Client: The target is a RES domain-containing protein from the Cyanobacteriota/Melainabacteria group.

Target sequence: MLVYRICGARNSALDGEGSRLYGGRWNAPGRPAVYTSTHLSLAALEYLVHVDFDNLPVDLVWLKIEVPDAASIETFPGLKAPNERDAEAFGDDWLASERSLCLNVPSAVLSVERNVILNPIHSEMPNVSTLETNVFEFDDRLFKR

Starting minibinder: MEEYIEEMRGYLKELKSESKKFERYAKSTLKKIKKASGGDKEELIEDLIFKTKKFPKMVGAVVEAMIKLLEEFKKENQ

Predicted structure:
Amino acid sequence: MLVYRICGARNSALDGEGSRLYGGRWNAPGRPAVYTSTHLSLAALEYLVHVDFDNLPVDLVWLKIEVPDAASIETFPGLKAPNERDAEAFGDDWLASERSLCLNVPSAVLSVERNVILNPIHSEMPNVSTLETNVFEFDDRLFKR
Amino acid sequence: MEEYIEEMRGYLKELKSESKKFERYAKSTLKKIKKASGGDKEELIEDLIFKTKKFPKMVGAVVEAMIKLLEEFKKENQ
């Protein structure tokens, strides 16, 4: 299965360091998690909703990531993302248990699509590989009026 | 040497940015709480408590990374 991630060029490792420091919807700070999307366009939307317009991102790349078809996957039950408190509690428990490599979750930004969270400390993580790393630029019109 | 200094400056910049984000969020949320009633008010308060608890965890993680960086710098300068 192919998943996609947008990040700064200097932060392209699949180690979850950014989310370990700053947290994410599905993990508290202190636990590494790798956030990916099932589509590159969804990854772009996910990034865009958190952009600081006073500090526009530079040196972005997008990653094409291969997760083996045999990889363990848990699907979060439900069509919509839960509130942030419940998402964090669920994700922290999932990360700590190491019960699967992947957690397939609803996108809070675009509920008809899914994000895939990878547990970087899971025993299957070495089977995940970055196939491509490419420069990513947002169209400047996204930042106008 | 310059690499360590630049990386430390990065952590300091991120802490400042995250503190500003939290401040903006907290001020906006307190304003909404003043206008809200019933269950909506209770949800806003619960969210503020959650975000307030999350903030020190983030600061702790970043400070731990900074300490680790300083310890490596110390080793290389002995």
């Amino acid at each position: 299965m192919l998943v996609y991630r947008i990040c700064g060029a200097r932060n392209s490792a699949l180690d979850g360091e950014g989310s370990r420091l700053y947290g994410g919807r599905w993990n508290a700070p202190g636990r590494p998690a790798v956030y990916t999307s099932t589509h590159l366009s969804l990854a772009a939307l996910e990034y865009l909703v958190h952009v600081d317009f006073d500090n526009l991102p530079v040196d972005l790349v997008w990653l094409k990531i291969e997760v083996p078809d045999a990889a363990s996957i848990e699907t979060f039950p439900g069509l919509k993302a839960p509130n942030e408190r419940d998402a964090e509690a669920f994700g922290d428990d999932w990360l700590a248990s190491e019960r699967s490599l992947c957690l397939n979750v609803p996108s809070a930004v675009l509920s008809v699509e899914r994000n895939v969270i990878l547990n970087p400390i899971h025993s299957e993580m070495p089977n995940v590989s970055t196939l491509e790393t490419n420069v990513f630029e947002f169209d400047d019109r996204l930042f106008k009026r | 040497m310059e690499e360590y200094i630049e990386e430390m400056r990065g952590y300091l910049k991120e802490l400042k940015s995250e503190s500003k984000k939290f401040e903006r969020y907290a001020k906006s949320t307190l304003k909404k709480i003043k206008k809200a009633s019933g269950g909506d008010k209770e949800e806003l308060i619960e969210d503020l408590i959650f975000k307030t608890k999350k903030f020190p965890k983030m600061v702790g993680a970043v400070v731990e990374a900074m300490i680790k960086l300083l310890e490596e710098f110390k080793k290389e300068n002995q």

Consultant: Every structure and binding outcome here is predicted rather than measured.

Client: What's the likely effect of K57V in the binder?

Consultant: Likely a large loss in binding. K57, on helix 2, rests against target P29, and with valine the complex has no reliable predicted arrangement. A short, branched side chain may be a poor substitute for lysine's reach and charge.

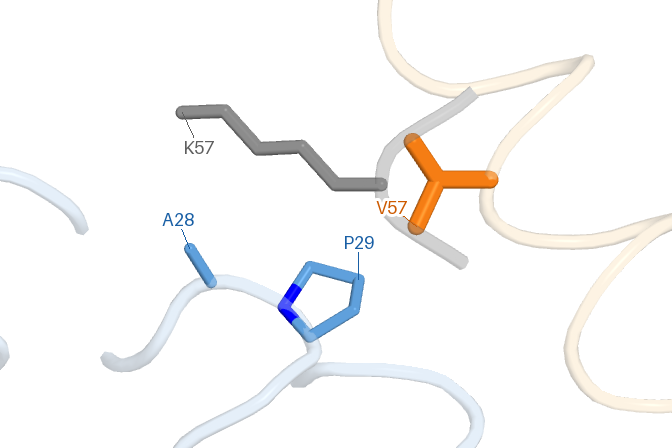
K57V beside target A28 and P29, with the old side chain gray, the new one orange and target residues blue. Each close-up shows one of several predicted models, with close polar atoms joined by dashes; the text counts only contacts that most of the models share.

Client: Does K51M make a worse binder than the incumbent, our starting design?

Consultant: Yes, it is predicted to bind worse. On helix 2, a salt bridge to target E84 becomes simple packing. Binder K13 gains contact with target N55, and binder K20 pairs with target D52 and D54, but these apparently don't make up for the missing charge.

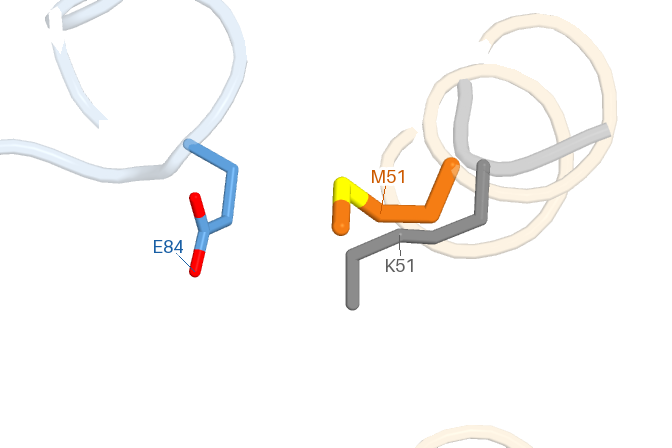
K51M beside target E84.

Client: Quick check on K57E: gain, loss, or wash?

Consultant: A large predicted loss. Where lysine lay against target P29, glutamate leaves the binder without a dependable placement, so its new contacts can't be read.

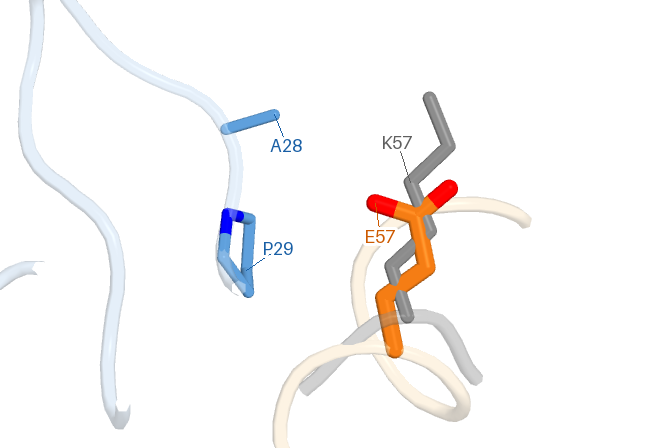
K57E beside target A28 and P29.

Client: Characterise the binding outcome of M58I.

Consultant: Severely impaired binding is expected. M58, on helix 2, lies against target Y22 and P29, and no convincing complex emerges with isoleucine. Both are hydrophobic, so methionine's flexible, unbranched shape probably matters.

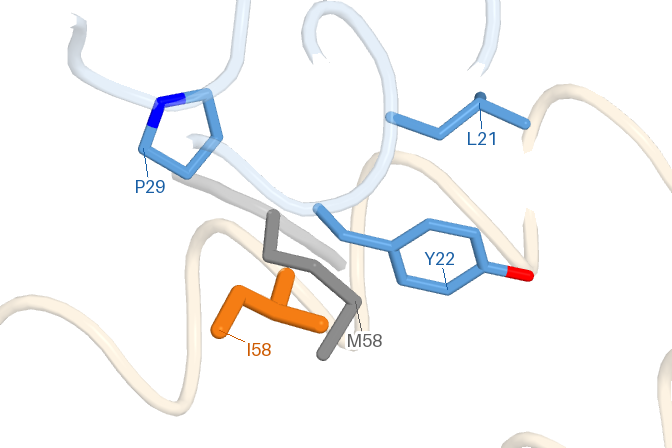
M58I with target L21, Y22 and P29.

Client: What is E14F likely to do?

Consultant: Likely weaken binding a great deal. This helix 1 position touches target Y22 with either side chain, while binder E18 loses its contact with that tyrosine. Pairing aromatic rings can be favorable, but a rigid, nonpolar group seems unsuited to this spot.

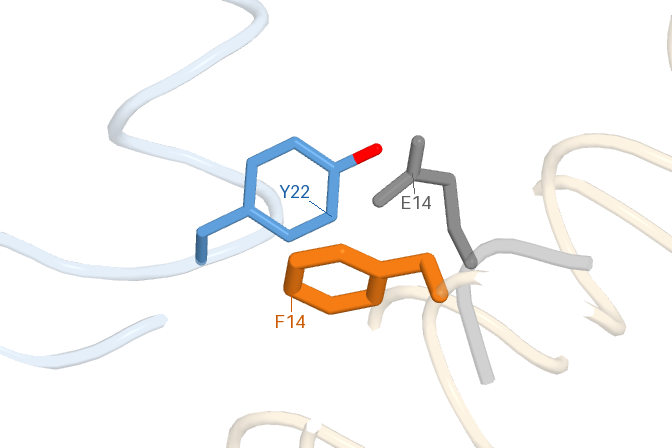
E14F beside target Y22.

Client: Is the E46A mutant worse than the incumbent?

Consultant: No, predicted binding is about the same. Position 46, on helix 2, only grazes target R85 either way. A hydrogen bond appears from binder K13 to target N55, as does a salt bridge from binder D47 to target R85, without evident benefit. The starting design stays.

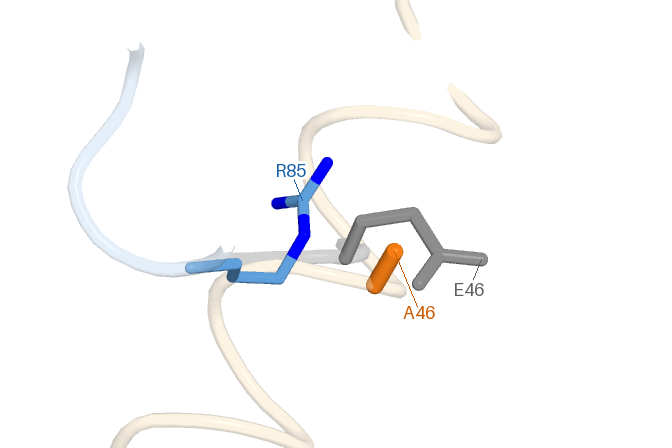
E46A beside target R85.

Client: And E14R: gain, loss, or wash?

Consultant: A predicted gain, making this mutant the incumbent. Arginine keeps the contact with target Y22, although binder E18 leaves that ring and binder V62 leaves target L21. Its positive group may interact favorably with the aromatic face, though the contacts alone don't establish that.

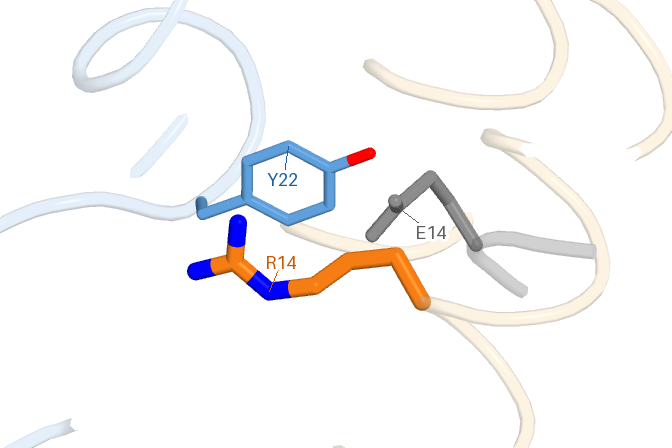
E14R beside target Y22.

Client: How would you characterise M58L, added on top of E14R?

Consultant: Greatly impaired binding, by prediction. Methionine's fit against target Y22 and P29 gives way to a complex too uncertain to interpret. As with isoleucine, branching may prevent the side chain from settling there.

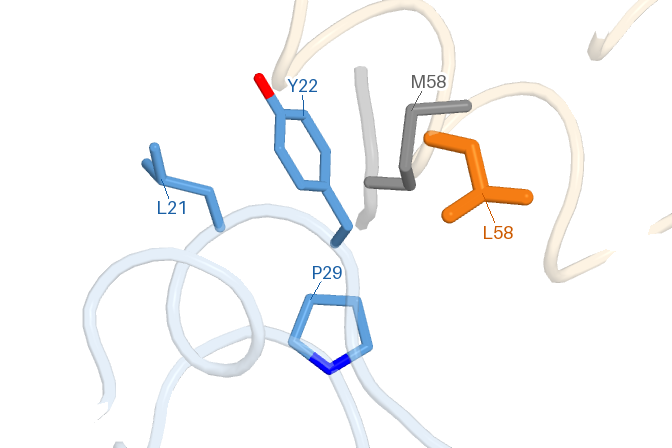
M58L with target L21, Y22 and P29.

Client: What's the likely effect of Y11F?

Consultant: Likely no real change, so Y11 stays. Either ring on helix 1 just brushes target L21 and Y22, suggesting that the hydroxyl contributes little.

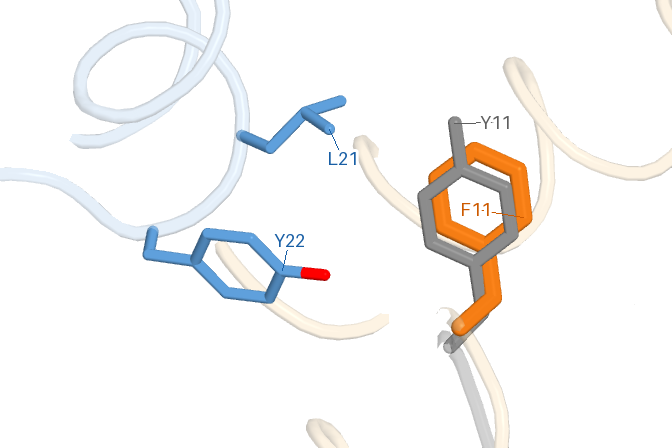
Y11F with target L21 and Y22.

Client: Is binding worse after E43D?

Consultant: No, it is modelled as about equal, and E43 stays. The shorter acid on helix 2 gives up the salt bridge to target R85 and scarcely reaches it. That pairing appears dispensable.

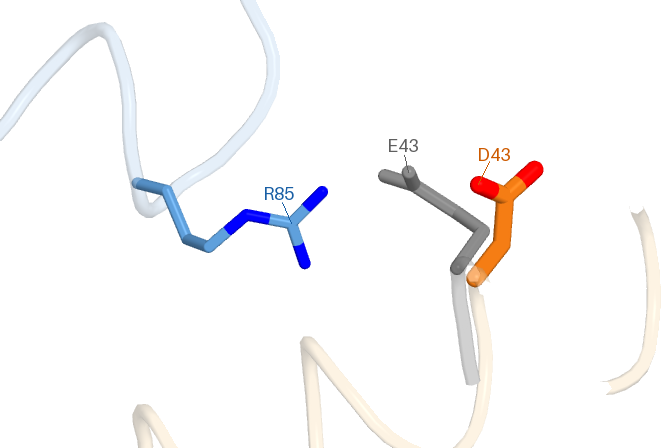
E43D beside target R85.

Client: Sanity check on R14L: gain, loss, or wash?

Consultant: A heavy loss in predicted binding. Leucine still meets target Y22, but binder M58 and V62 both lose contact with it. Together with E14F, this suggests that a purely hydrophobic side chain at 14 can't replace a charged one.

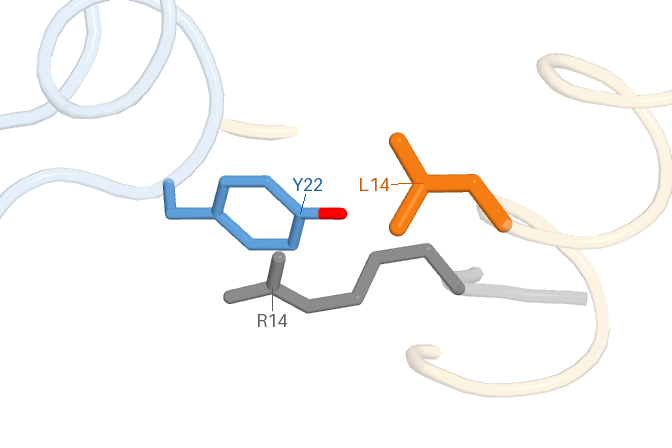
R14L beside target Y22.

Client: Characterise K57E now that the binder carries R14.

Consultant: Predicted binding is again sharply impaired. This time glutamate sits against target P29 as lysine does, so the contacts don't explain the drop. A need for lysine's length or positive charge would fit both the glutamate and valine results.

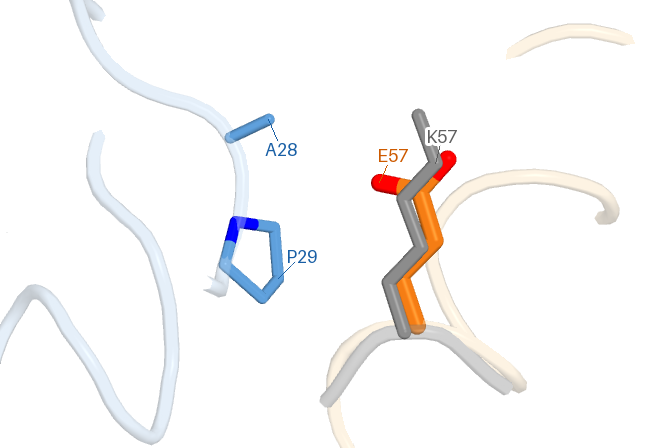
K57E with target A28 and P29.

Client: What should I expect from F50H?

Consultant: Likely a loss in binding. F50, on helix 2, spreads across target E84, R85 and E88. Histidine keeps R85 and hydrogen-bonds to E88, but loses E84. The carbon stretches of those charged side chains may prefer a broader, nonpolar ring.

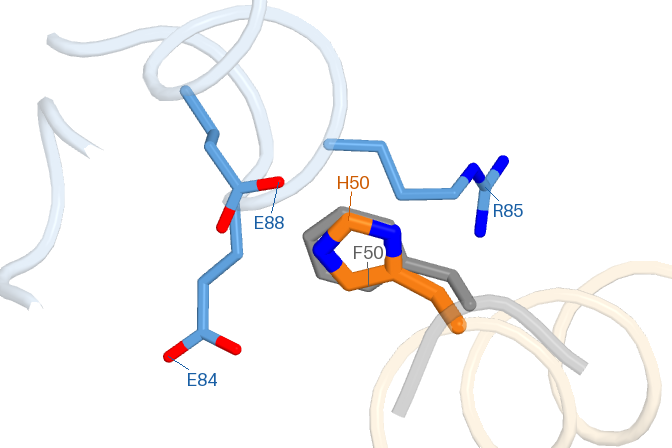
F50H with target E84, R85 and E88.

Client: Is the A61L mutant a worse binder than the incumbent?

Consultant: No, it is predicted to bind better, and it becomes the incumbent, retaining E14R. Alanine on helix 2 touches target L21, whereas leucine also reaches target P29. The added hydrophobic contact plausibly outweighs the lost hydrogen bond from binder K54 to the backbone of target G24.

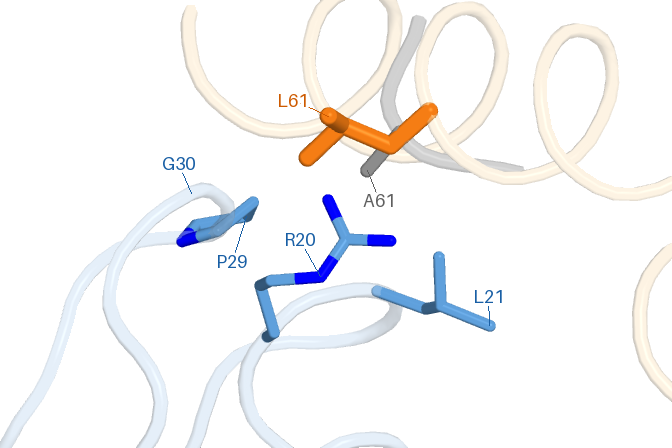
A61L with target R20, L21, P29 and G30.

Client: Gain, loss, or wash for K31R?

Consultant: A predicted wash, so it isn't kept. Neither side chain at this helix 1 position makes lasting contact with the target, and the charge is preserved.

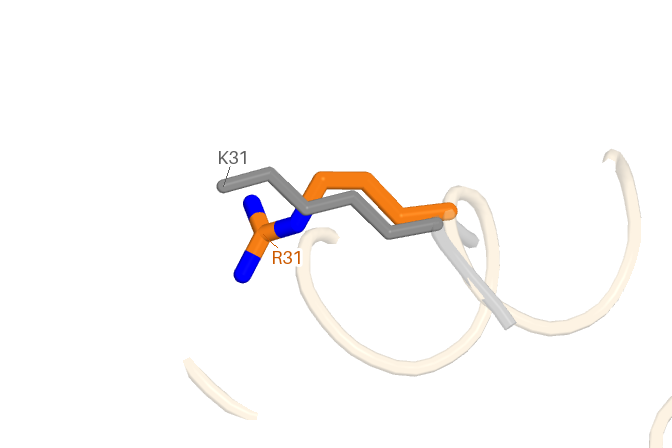
K31R, with no target residue near enough to draw.

Client: Characterise the outcome of F50L.

Consultant: Impaired binding is predicted. Leucine holds on to target R85 but loses E84 and E88. The salt bridge from binder E43 to target R85 also goes. Binder E18 regains target Y22, and binder D47 no longer crowds the like-charged target E84, but these apparently can't offset losing the ring's coverage.

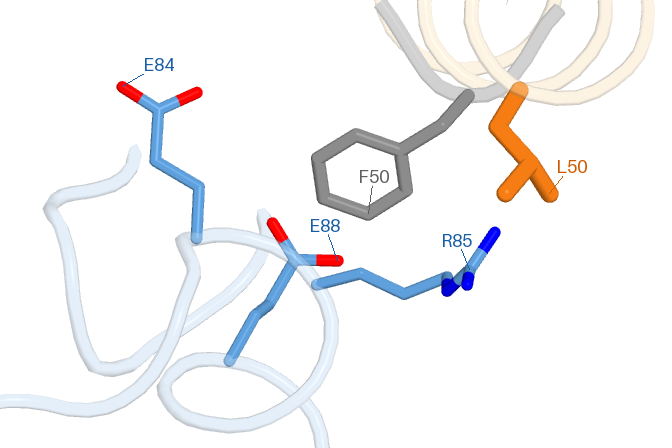
F50L with target E84, R85 and E88.

Client: What's the likely effect of K13R?

Consultant: Likely no real change, and K13 stays. In the incumbent, this helix 1 lysine leans on target N55. Arginine, also long and positive, does the same.

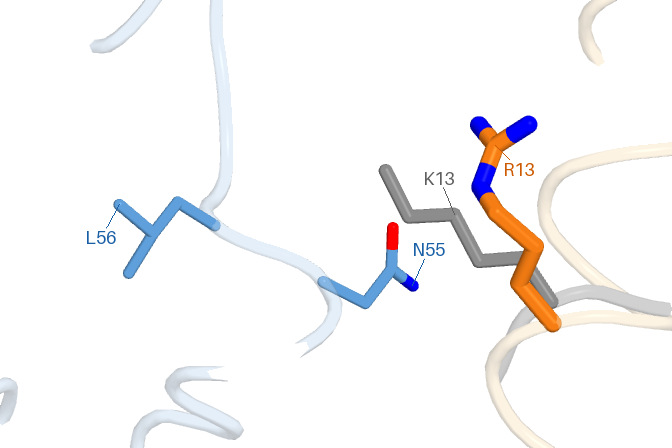
K13R with target N55 and L56.

Client: Which design comes out best overall?

Consultant: The E14R/A61L mutant, which has a confidently modelled interface and is predicted to bind far better than the start.

Final sequence: MEEYIEEMRGYLKRLKSESKKFERYAKSTLKKIKKASGGDKEELIEDLIFKTKKFPKMVGLVVEAMIKLLEEFKKENQ

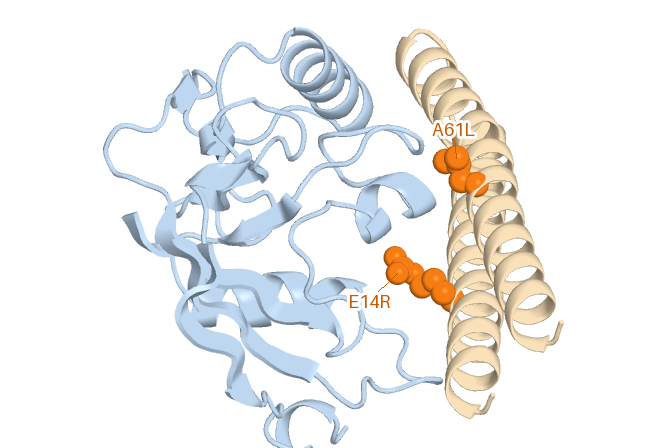
The final complex, with the target pale blue, the binder pale orange and the E14R/A61L side chains as orange spheres.

Client: So what does this target want from a binder?

Consultant: The predictions favor well-fitted coverage of target L21, Y22 and P29. On the binder, that means arginine at 14, flexible methionine at 58 and leucine rather than alanine at 61, with V62 also meeting the tyrosine. They favor lysine at 57 as well, although its contact with target P29 isn't evident in the final complex.

At target E84, R85 and E88, they favor phenylalanine at binder 50 surrounded by complementary charges. Binder K51 pairs with target E84, and binder K54 with target E88. Binder E43 and D47 pair with target R85, though 43 tolerates a shorter acid.

Helix 1 adds polar contacts in the final model: binder S17 hydrogen-bonds to target D52, binder K20 pairs with target D52 and D54, and binder K21 hydrogen-bonds to the backbone of target H50. No mutant changes these positions, so their importance remains open.

The predictions argue against phenylalanine or leucine at binder 14, branched replacements at 58, valine or glutamate at 57, methionine at 51, and histidine or leucine at 50. The mutations at 11, 13, 31, 43 and 46 make little computed difference.